# An antibody Fv against a HigA antitoxin: interface chemistry

This site posed a mixed chemical problem: its helices set nonpolar side chains among many acidic ones, beside an N-terminal loop containing histidine and proline. A binder had to cover the nonpolar surface while accommodating the charges around it. The target was the HigA family addiction module antitoxin from Piscirickettsia salmonis, possibly just one domain of it. All structures and changes in binding described here were computed, not measured.

Target sequence: MSRMHNPPHPGLLLAEMCDGIKEEQGLSRNAIAKHLKVTPGALSNVINGKASVTATMAIKLSKAFSVSAETWLRMQEAFDLWQAEKACKREKIEPLFKPSV

Starting Fv: VH: DVQLQESGPSLVKPSQTLSLTCSVTGDSIISFFWSWIRKFPGNRLEYMGYVASRRSQNYNPSLKSRISITRDTSKNQYYLDLNSVTTEDTATYYCANLLKFYWGQGTLVTVSA VL: DIVLTQSPATLSVTPGNSVSLSCRASQSVVELLHWYQQKSHESPRLLIKFASTLESGIPSRFSGSGSGTDFTLSINSVETEDFGMYFCQQFLFRPYTFGGGTKLEIK

Backbone model:
């Protein structure tokens, strides 16, 4: 039996990294947001999966953490495609290019 | 210039705990995804997990509650404890960081009566 | 778990010839797939990251292509130092997984 896996939102990784920073260095999520030069709400929205990792956020995260901007963006791409496939499942869009006779 | 070096026993008896140390030089282990990976006879690689501040999705579910990965940032070392080993746990154990693409040289651990 | 199926298991080649190694994922990993080389008694060495990005210091005869579920590592004009094991590895779904490997050996 084959099981399809849901790609995680990149916010799961970000939450784990913020938890690690708090444990090791005592920095709160608000302090981390300040370091990233984003609002606490912007950081929270990404962590909770309510906002995407944008290219700008990916660059900021890559400078602050040891995770490349490409890794952040590829994880977001996977999540976005999975969500779009679910949302578009019932839409019938036919190919524009059909073989000639 | 980053180096990861595994150390620990090469022979462990069944039902005992396998304990390994990874010593890291040239980088700090405060960052993330400091991991253990093992290679079984027959060349199958298994990601075991990474050190995290709380148990979450950081361990491979196949290892259930047998695995613990911890760190000591003052020594720049992190550790693997694998409980209740069997001969099926015989493998070469690597410390690694898959985000930074660092690997140790590996250490063979044989589980044998 | 995401299964990465590598083929062929063994590939015999005369130095100077070109080869392609296949890695197939059981579901899409987009481009979060890396290729490693491992020679006897050595640790894995990163060759290609994110499906197609050549790692710094790796000879340009190595290249990667593919996205989603089908990935290819190509070696143009194989050299004697290229013989060894090659693994693909996905970094999207936990637990992270590796392919079973392809052994590249001299013909």
């Amino acid at each position: 039996m084959s099981r399809m896996h849901n790609p995680p939102h990149p916010g799961l990784l970000l939450a784990e990294m913020c938890d690690g920073i708090k444990e090791e260095q005592g920095l709160s999520r608000n302090a981390i947001a300040k370091h990233l030069k984003v609002t606490p709400g912007a950081l929270s929205n990404v962590i909770n999966g309510k906002a995407s990792v944008t290219a700008t956020m990916a660059i900021k995260l890559s400078k602050a953490f040891s995770v490349s901007a490409e890794t952040w963006l590829r994880m977001q791409e996977a999540f976005d495609l999975w969500q779009a496939e679910k949302a578009c499942k019932r839409e019938k869009i036919e190919p524009l290019f059909k073989p000639s006779v | 210039d980053v180096q990861l070096q595994e150390s620990g026993p090469s022979l462990v008896k069944p039902s005992q705990t396998l304990s390994l140390t990874c010593s890291v030089t040239g980088d700090s282990i405060i960052s993330f995804f400091w991991s253990w990976i093992r290679k079984f006879p027959g060349n199958r690689l298994e990601y075991m997990g990474y050190v995290a501040s709380r148990r979450s999705q950081n361990y491979n579910p196949s290892l259930k509650s047998r695995i613990s990965i911890t760190r000591d940032t003052s020594k720049n070392q992190y550790y693997l404890d694998l409980n209740s080993v069997t001969t099926e746990d015989t493998a070469t154990y690597y410390c690694a960081n898959l985000l930074k693409f660092y690997w140790g040289q590996g250490t063979l651990v044989t589980v044998s009566a | 778990d995401i299964v990465l199926t590598q083929s062929p298991a063994t590939l015999s080649v005369t130095p100077g010839n070109s080869v392609s190694l296949s890695c197939r994922a059981s579901q899409s990993v987009v481009e979060l797939l890396h290729w490693y080389q491992q020679k006897s008694h050595e640790s894995p060495r990163l060759l290609i990251k994110f499906a197609s990005t050549l790692e710094s210091g790796i000879p340009s005869r190595f290249s990667g292509s593919g996205s989603g579920t089908d990935f290819t590592l190509s070696i143009n004009s194989v050299e004697t130092e290229d013989f060894g094991m090659y693994f693909c590895q996905q970094f999207l779904f936990r637990p992270y997984t590796f392919g079973g490997g392809t052994k590249l050996e001299i013909k």

Binder residues carry H: or L: for the heavy or light chain, numbered sequentially along each; unprefixed residues are the target's. Each mutant was built from, and compared with, the incumbent, the best design so far.

## The light-chain loops and CDR-H2

The first mutant combined L:F50G, in CDR-L2, with L:F93L, in CDR-L3. L:F50 had rested against E70 and T71, and L:F93 against H5, N6 and P7. Predicted affinity decreased sharply. No reliable pose emerged, so the loss of aromatic surface at both sites was only a plausible cause.

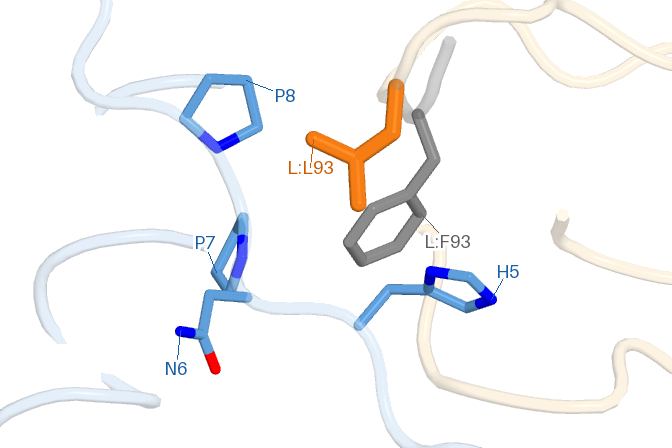
L:F93L near H5, N6, P7 and P8, overlaid on the earlier pose, with the old side chain gray, the new one orange and target residues blue. Here and below, any dashes link polar atoms that lie close in one sampled model; the text counts only contacts that most of the models share.

L:L32Y changed a CDR-L1 leucine touching R74 and M75, while L:R94G removed a CDR-L3 salt bridge to E16. Computed binding went down. The pose shifted, the tyrosine met A78 instead, and H:Y50 lost its hydrogen bond to E16. Leaving that carboxylate without these partners probably outweighed a new salt bridge from H:R54 to E23.

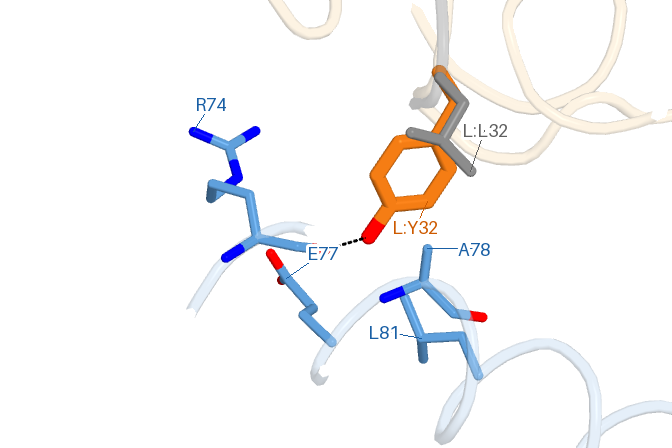
L:L32Y near R74, E77, A78 and L81, with the old binder overlaid on the new pose.

H:S53M replaced a CDR-H2 serine beside E23, and L:F93I replaced the ring lying along H5 to P7. Predicted affinity was essentially unchanged, and the incumbent stayed. Methionine extended to D19 and G20 and isoleucine added M4, but L:L32 left M75 and L:L92 left A78. Gains and losses may have cancelled.

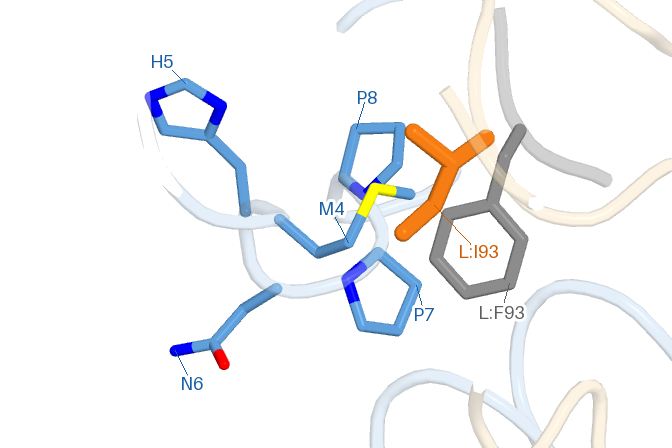
L:F93I beside M4, H5, N6, P7 and P8.

H:S56Y enlarged a CDR-H2 residue that only grazed E16, and L:F50K put a charge in place of the ring on E70 and T71. The pair was predicted to impair binding severely. The model gave no trustworthy pose. Both mutants lacking L:F50 had now fared this way, suggesting that its ring mattered, although neither isolated it.

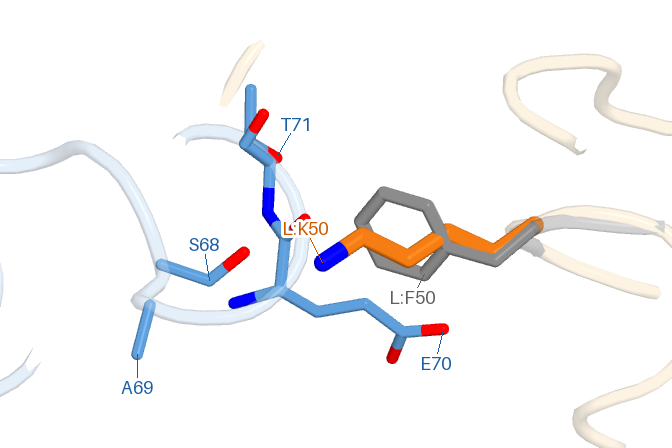
L:F50K near S68, A69, E70 and T71, overlaid on the earlier pose.

## The nonpolar patch and its neighbors

H:F33D altered the CDR-H1 ring on L13, alongside H:S53K at the contact with E23. Computed binding went down. In a shifted pose, the aspartate sat near E16, the lysine found no lasting partner, and H:F32 lost M17. Trading nonpolar packing for repulsion between carboxylates was a likely cost.

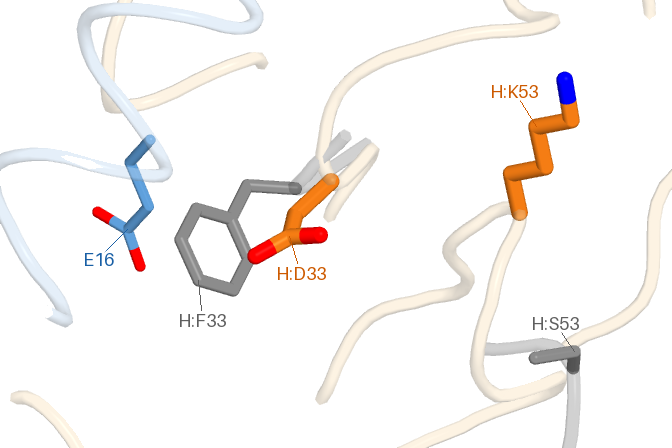
H:F33D and H:S53K with E16, the old binder overlaid on the new pose.

H:S53Y and H:L99F introduced rings where serine had touched E23 and a CDR-H3 leucine had touched V67. Predicted affinity increased, and this mutant became the incumbent, carrying both mutations forward. H:Y53 lay against G20, while H:F99 spanned L13, V67 and T71. H:F33 also gained M17 and V67, suggesting that the phenylalanines together filled the nonpolar patch more completely.

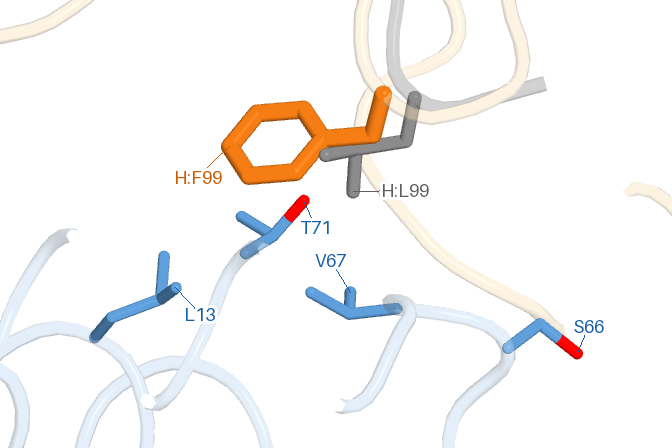
H:L99F among L13, S66, V67 and T71.

The next mutant paired H:Y53N, at the G20 contact, with L:L32F, over R74 and M75. It was predicted to impair binding. Asparagine hydrogen-bonded to the E16 backbone and phenylalanine added A78, but H:F99 lost L13. Gains at the edges apparently did not repay poorer packing in the center.

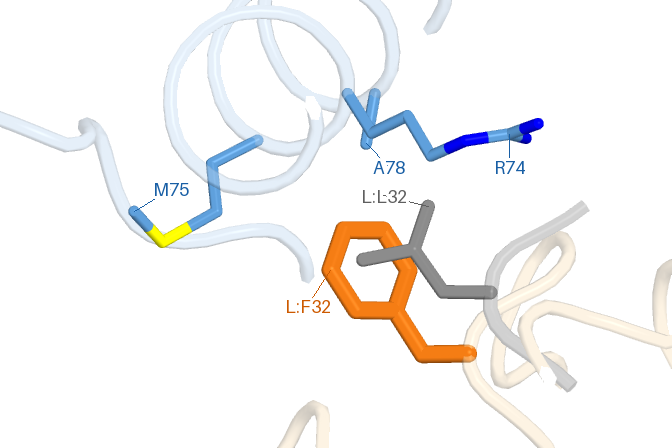
L:L32F beside R74, M75 and A78.

H:Y53H and L:L32E revisited the same residues, the tyrosine on G20 and the leucine on R74 and M75. Computed binding went down steeply. With no dependable pose, the reason remained uncertain. Glutamate might have paired with R74, but would also have brought charge against M75 and near the acidic E77.

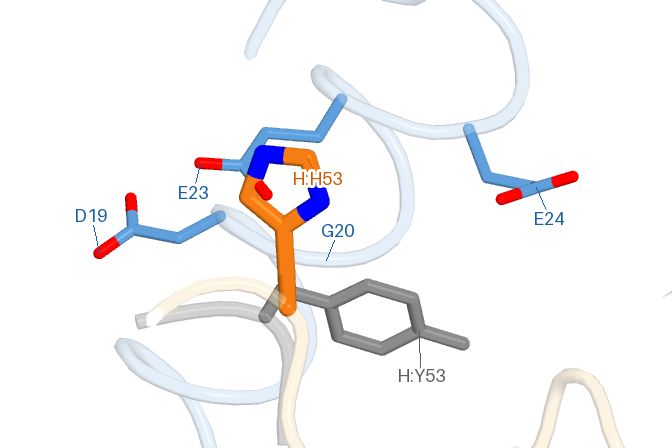
H:Y53H near D19, G20, E23 and E24, overlaid on the earlier pose.

## CDR-H1 and the CDR3 loops

H:F32W enlarged the CDR-H1 ring that sat on M17, I21 and F65, while H:Y53S restored serine at the G20 contact. Predicted affinity decreased. Tryptophan kept M17 and I21, reached G20 and hydrogen-bonded to E24; serine returned to E23. However, the pose moved and H:F33 lost L13, M17 and V67. The larger ring may have displaced its neighbor from the patch.

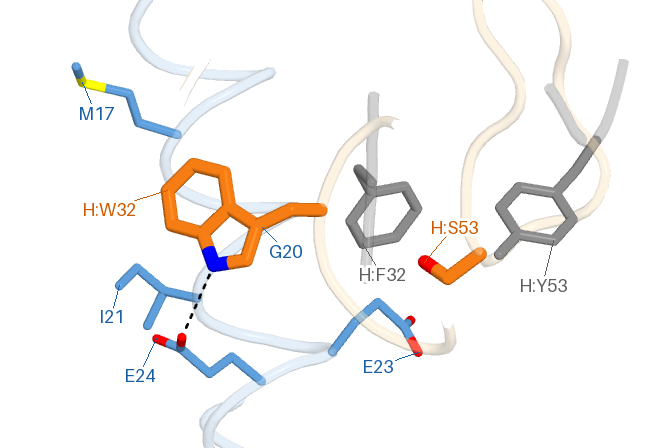
H:F32W and H:Y53S near M17, G20, I21, E23 and E24, with the old binder overlaid on the new pose.

H:F32Y added a hydroxyl to that same ring on M17, I21 and F65, and H:Y53M replaced the tyrosine on G20. Together they were predicted to impair binding. H:Y32 touched only G20, methionine met E23, and H:F33 lost V67. The hydroxyl probably suited the nonpolar recess poorly.

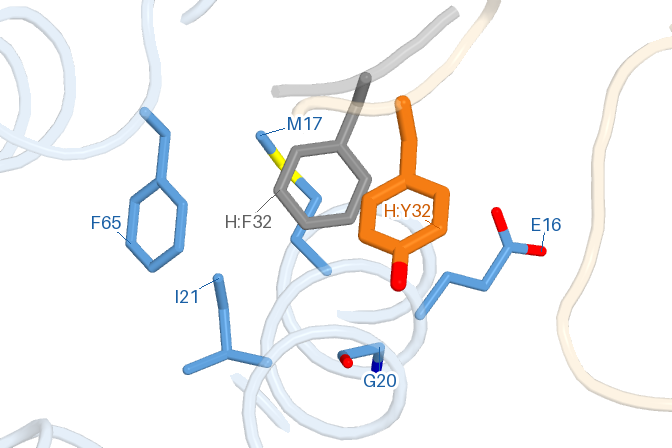
H:F32Y near E16, M17, G20, I21 and F65.

H:Y53N again removed the ring on G20, now with L:L92K, which replaced a CDR-L3 leucine bridging P7 and A78. Predicted affinity decreased greatly. Lysine kept only P7, and asparagine made a backbone hydrogen bond with E16. As the pose shifted, H:F32 lost I21 and H:F33 lost M17 and V67. The earlier H:Y53N mutant had suffered less, which cast suspicion on the lysine, though the accompanying mutations differed.

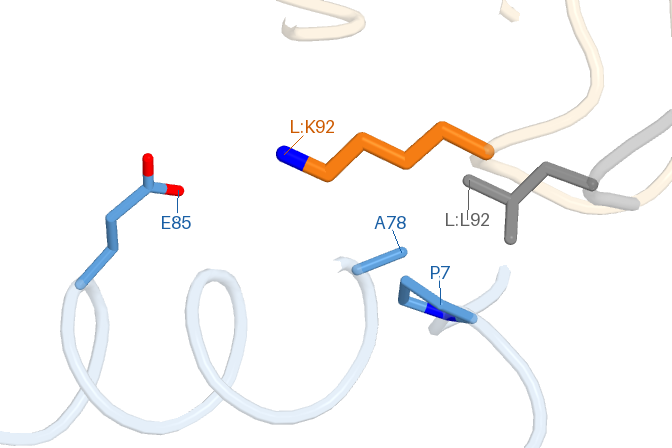
L:L92K near P7, A78 and E85.

H:F99L undid the ring on L13, V67 and T71, while L:E31D shortened a CDR-L1 acid that paired with R74 but lay near E77. Computed binding went down. Aspartate kept the salt bridge and no longer crowded E77, whereas leucine retained only V67, and H:F33 lost M17 and V67. This reversal of the earlier packing gains pointed to H:F99 as the likelier influence.

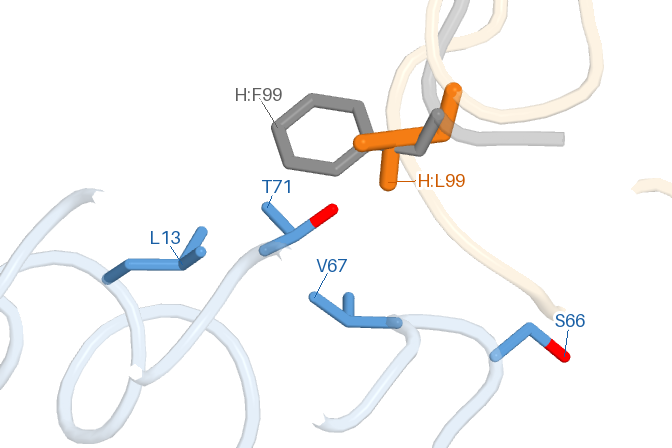
H:F99L among L13, S66, V67 and T71.

## The acidic helix and the N-terminal loop

H:A52Y enlarged a CDR-H2 alanine with no steady target contact, and H:Y53S removed the adjacent ring from G20. The combination was predicted to improve binding and became the incumbent, with both mutations retained. H:Y52 covered G20 and E24 and hydrogen-bonded to Q25. H:S53 hydrogen-bonded to E23, which also gained a salt bridge from H:R54 and a backbone hydrogen bond with H:R55. Moving the ring by one position seemingly preserved coverage of G20 while letting the loop engage the acids.

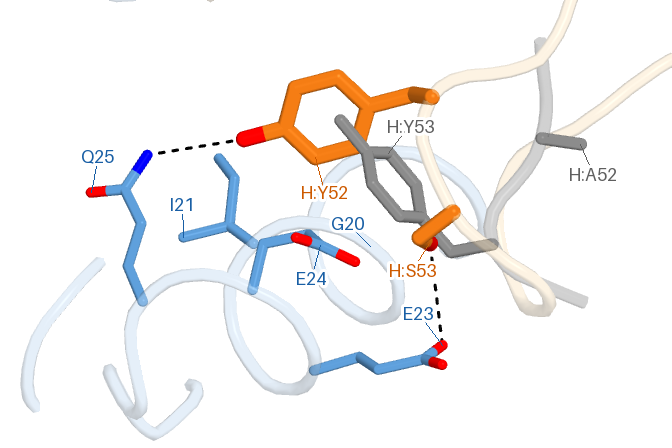
H:A52Y and H:Y53S beside G20, I21, E23, E24 and Q25.

H:Y52R and H:S53G replaced the tyrosine on G20, E24 and Q25 and the serine on E23 and E24. Predicted affinity decreased. Arginine touched G20 and hydrogen-bonded to the E16 backbone but formed no salt bridge. Glycine made no stable contact, and H:R54 lost its pairing with E23. Extra positive charge apparently could not substitute for a well-seated loop.

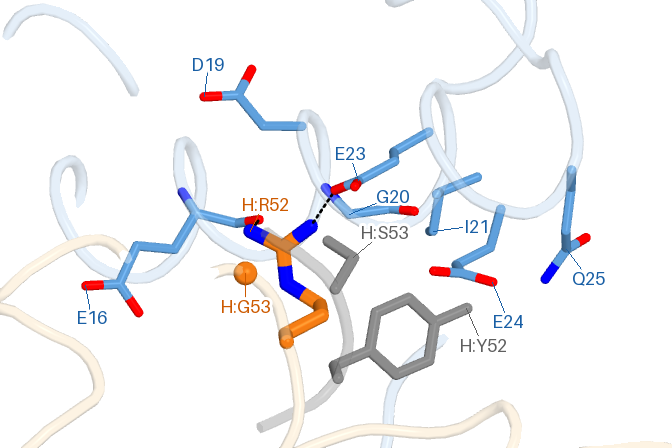
H:Y52R and H:S53G near E16, D19, G20, I21, E23, E24 and Q25.

H:R54Y removed the CDR-H2 salt bridge to E23. L:Q27A truncated a CDR-L1 glutamine that touched M4 and H5 and hydrogen-bonded to the H5 backbone. Computed binding went down by a wide margin. Alanine kept only packing against H5, and the new tyrosine made a backbone hydrogen bond with E24. The pose shifted, taking H:Y52 off G20 and E24. Losing polar anchors at both edges probably loosened the fit.

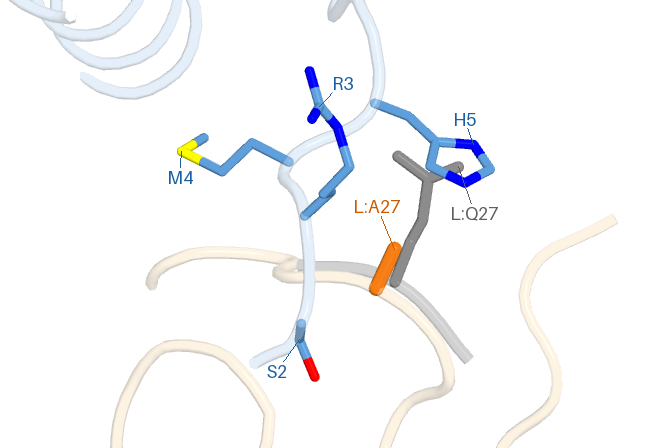
L:Q27A near S2, R3, M4 and H5.

## What the interface favored

The best design was the incumbent carrying H:A52Y and H:L99F, with H:S53 back to its original serine. Its predicted affinity had increased greatly over the start, and its interface was modelled with confidence.

Final Fv: VH: DVQLQESGPSLVKPSQTLSLTCSVTGDSIISFFWSWIRKFPGNRLEYMGYVYSRRSQNYNPSLKSRISITRDTSKNQYYLDLNSVTTEDTATYYCANLFKFYWGQGTLVTVSA VL: DIVLTQSPATLSVTPGNSVSLSCRASQSVVELLHWYQQKSHESPRLLIKFASTLESGIPSRFSGSGSGTDFTLSINSVETEDFGMYFCQQFLFRPYTFGGGTKLEIK

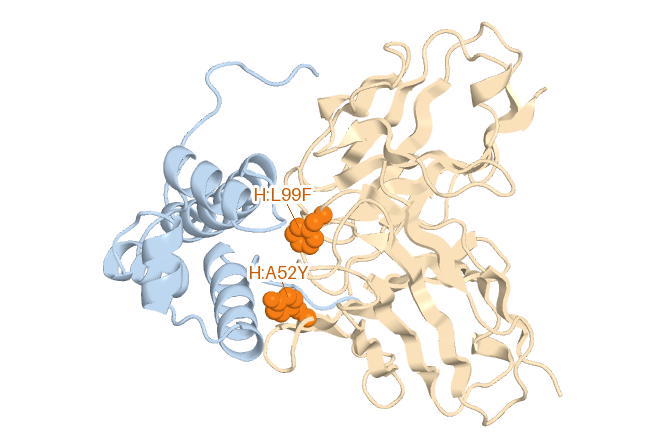
The final complex, with the target pale blue, the binder pale orange and side chains that differ from the start as orange spheres.

Because mutations came in pairs, preferences at single positions remained inferences. The predictions favored phenylalanines at H:F32, H:F33 and H:F99 over the patch formed by L13, M17, I21 and V67. Along the acidic helix, they favored an aromatic H:Y52 over G20, a small hydrogen-bonding H:S53 and a positive H:R54 at E23, with H:Y50 and L:R94 satisfying E16.

On the light chain, they favored the ring of L:F50, leucines at L:L32 and L:L92, an acid at L:E31 opposite R74, and L:Q27 bonding to the H5 backbone. L:F93 appeared to tolerate another bulky nonpolar residue, isoleucine. The predictions argued against putting charges at nonpolar contacts, enlarging H:F32, stripping away polar anchors, or gaining peripheral contacts at the expense of the central packing.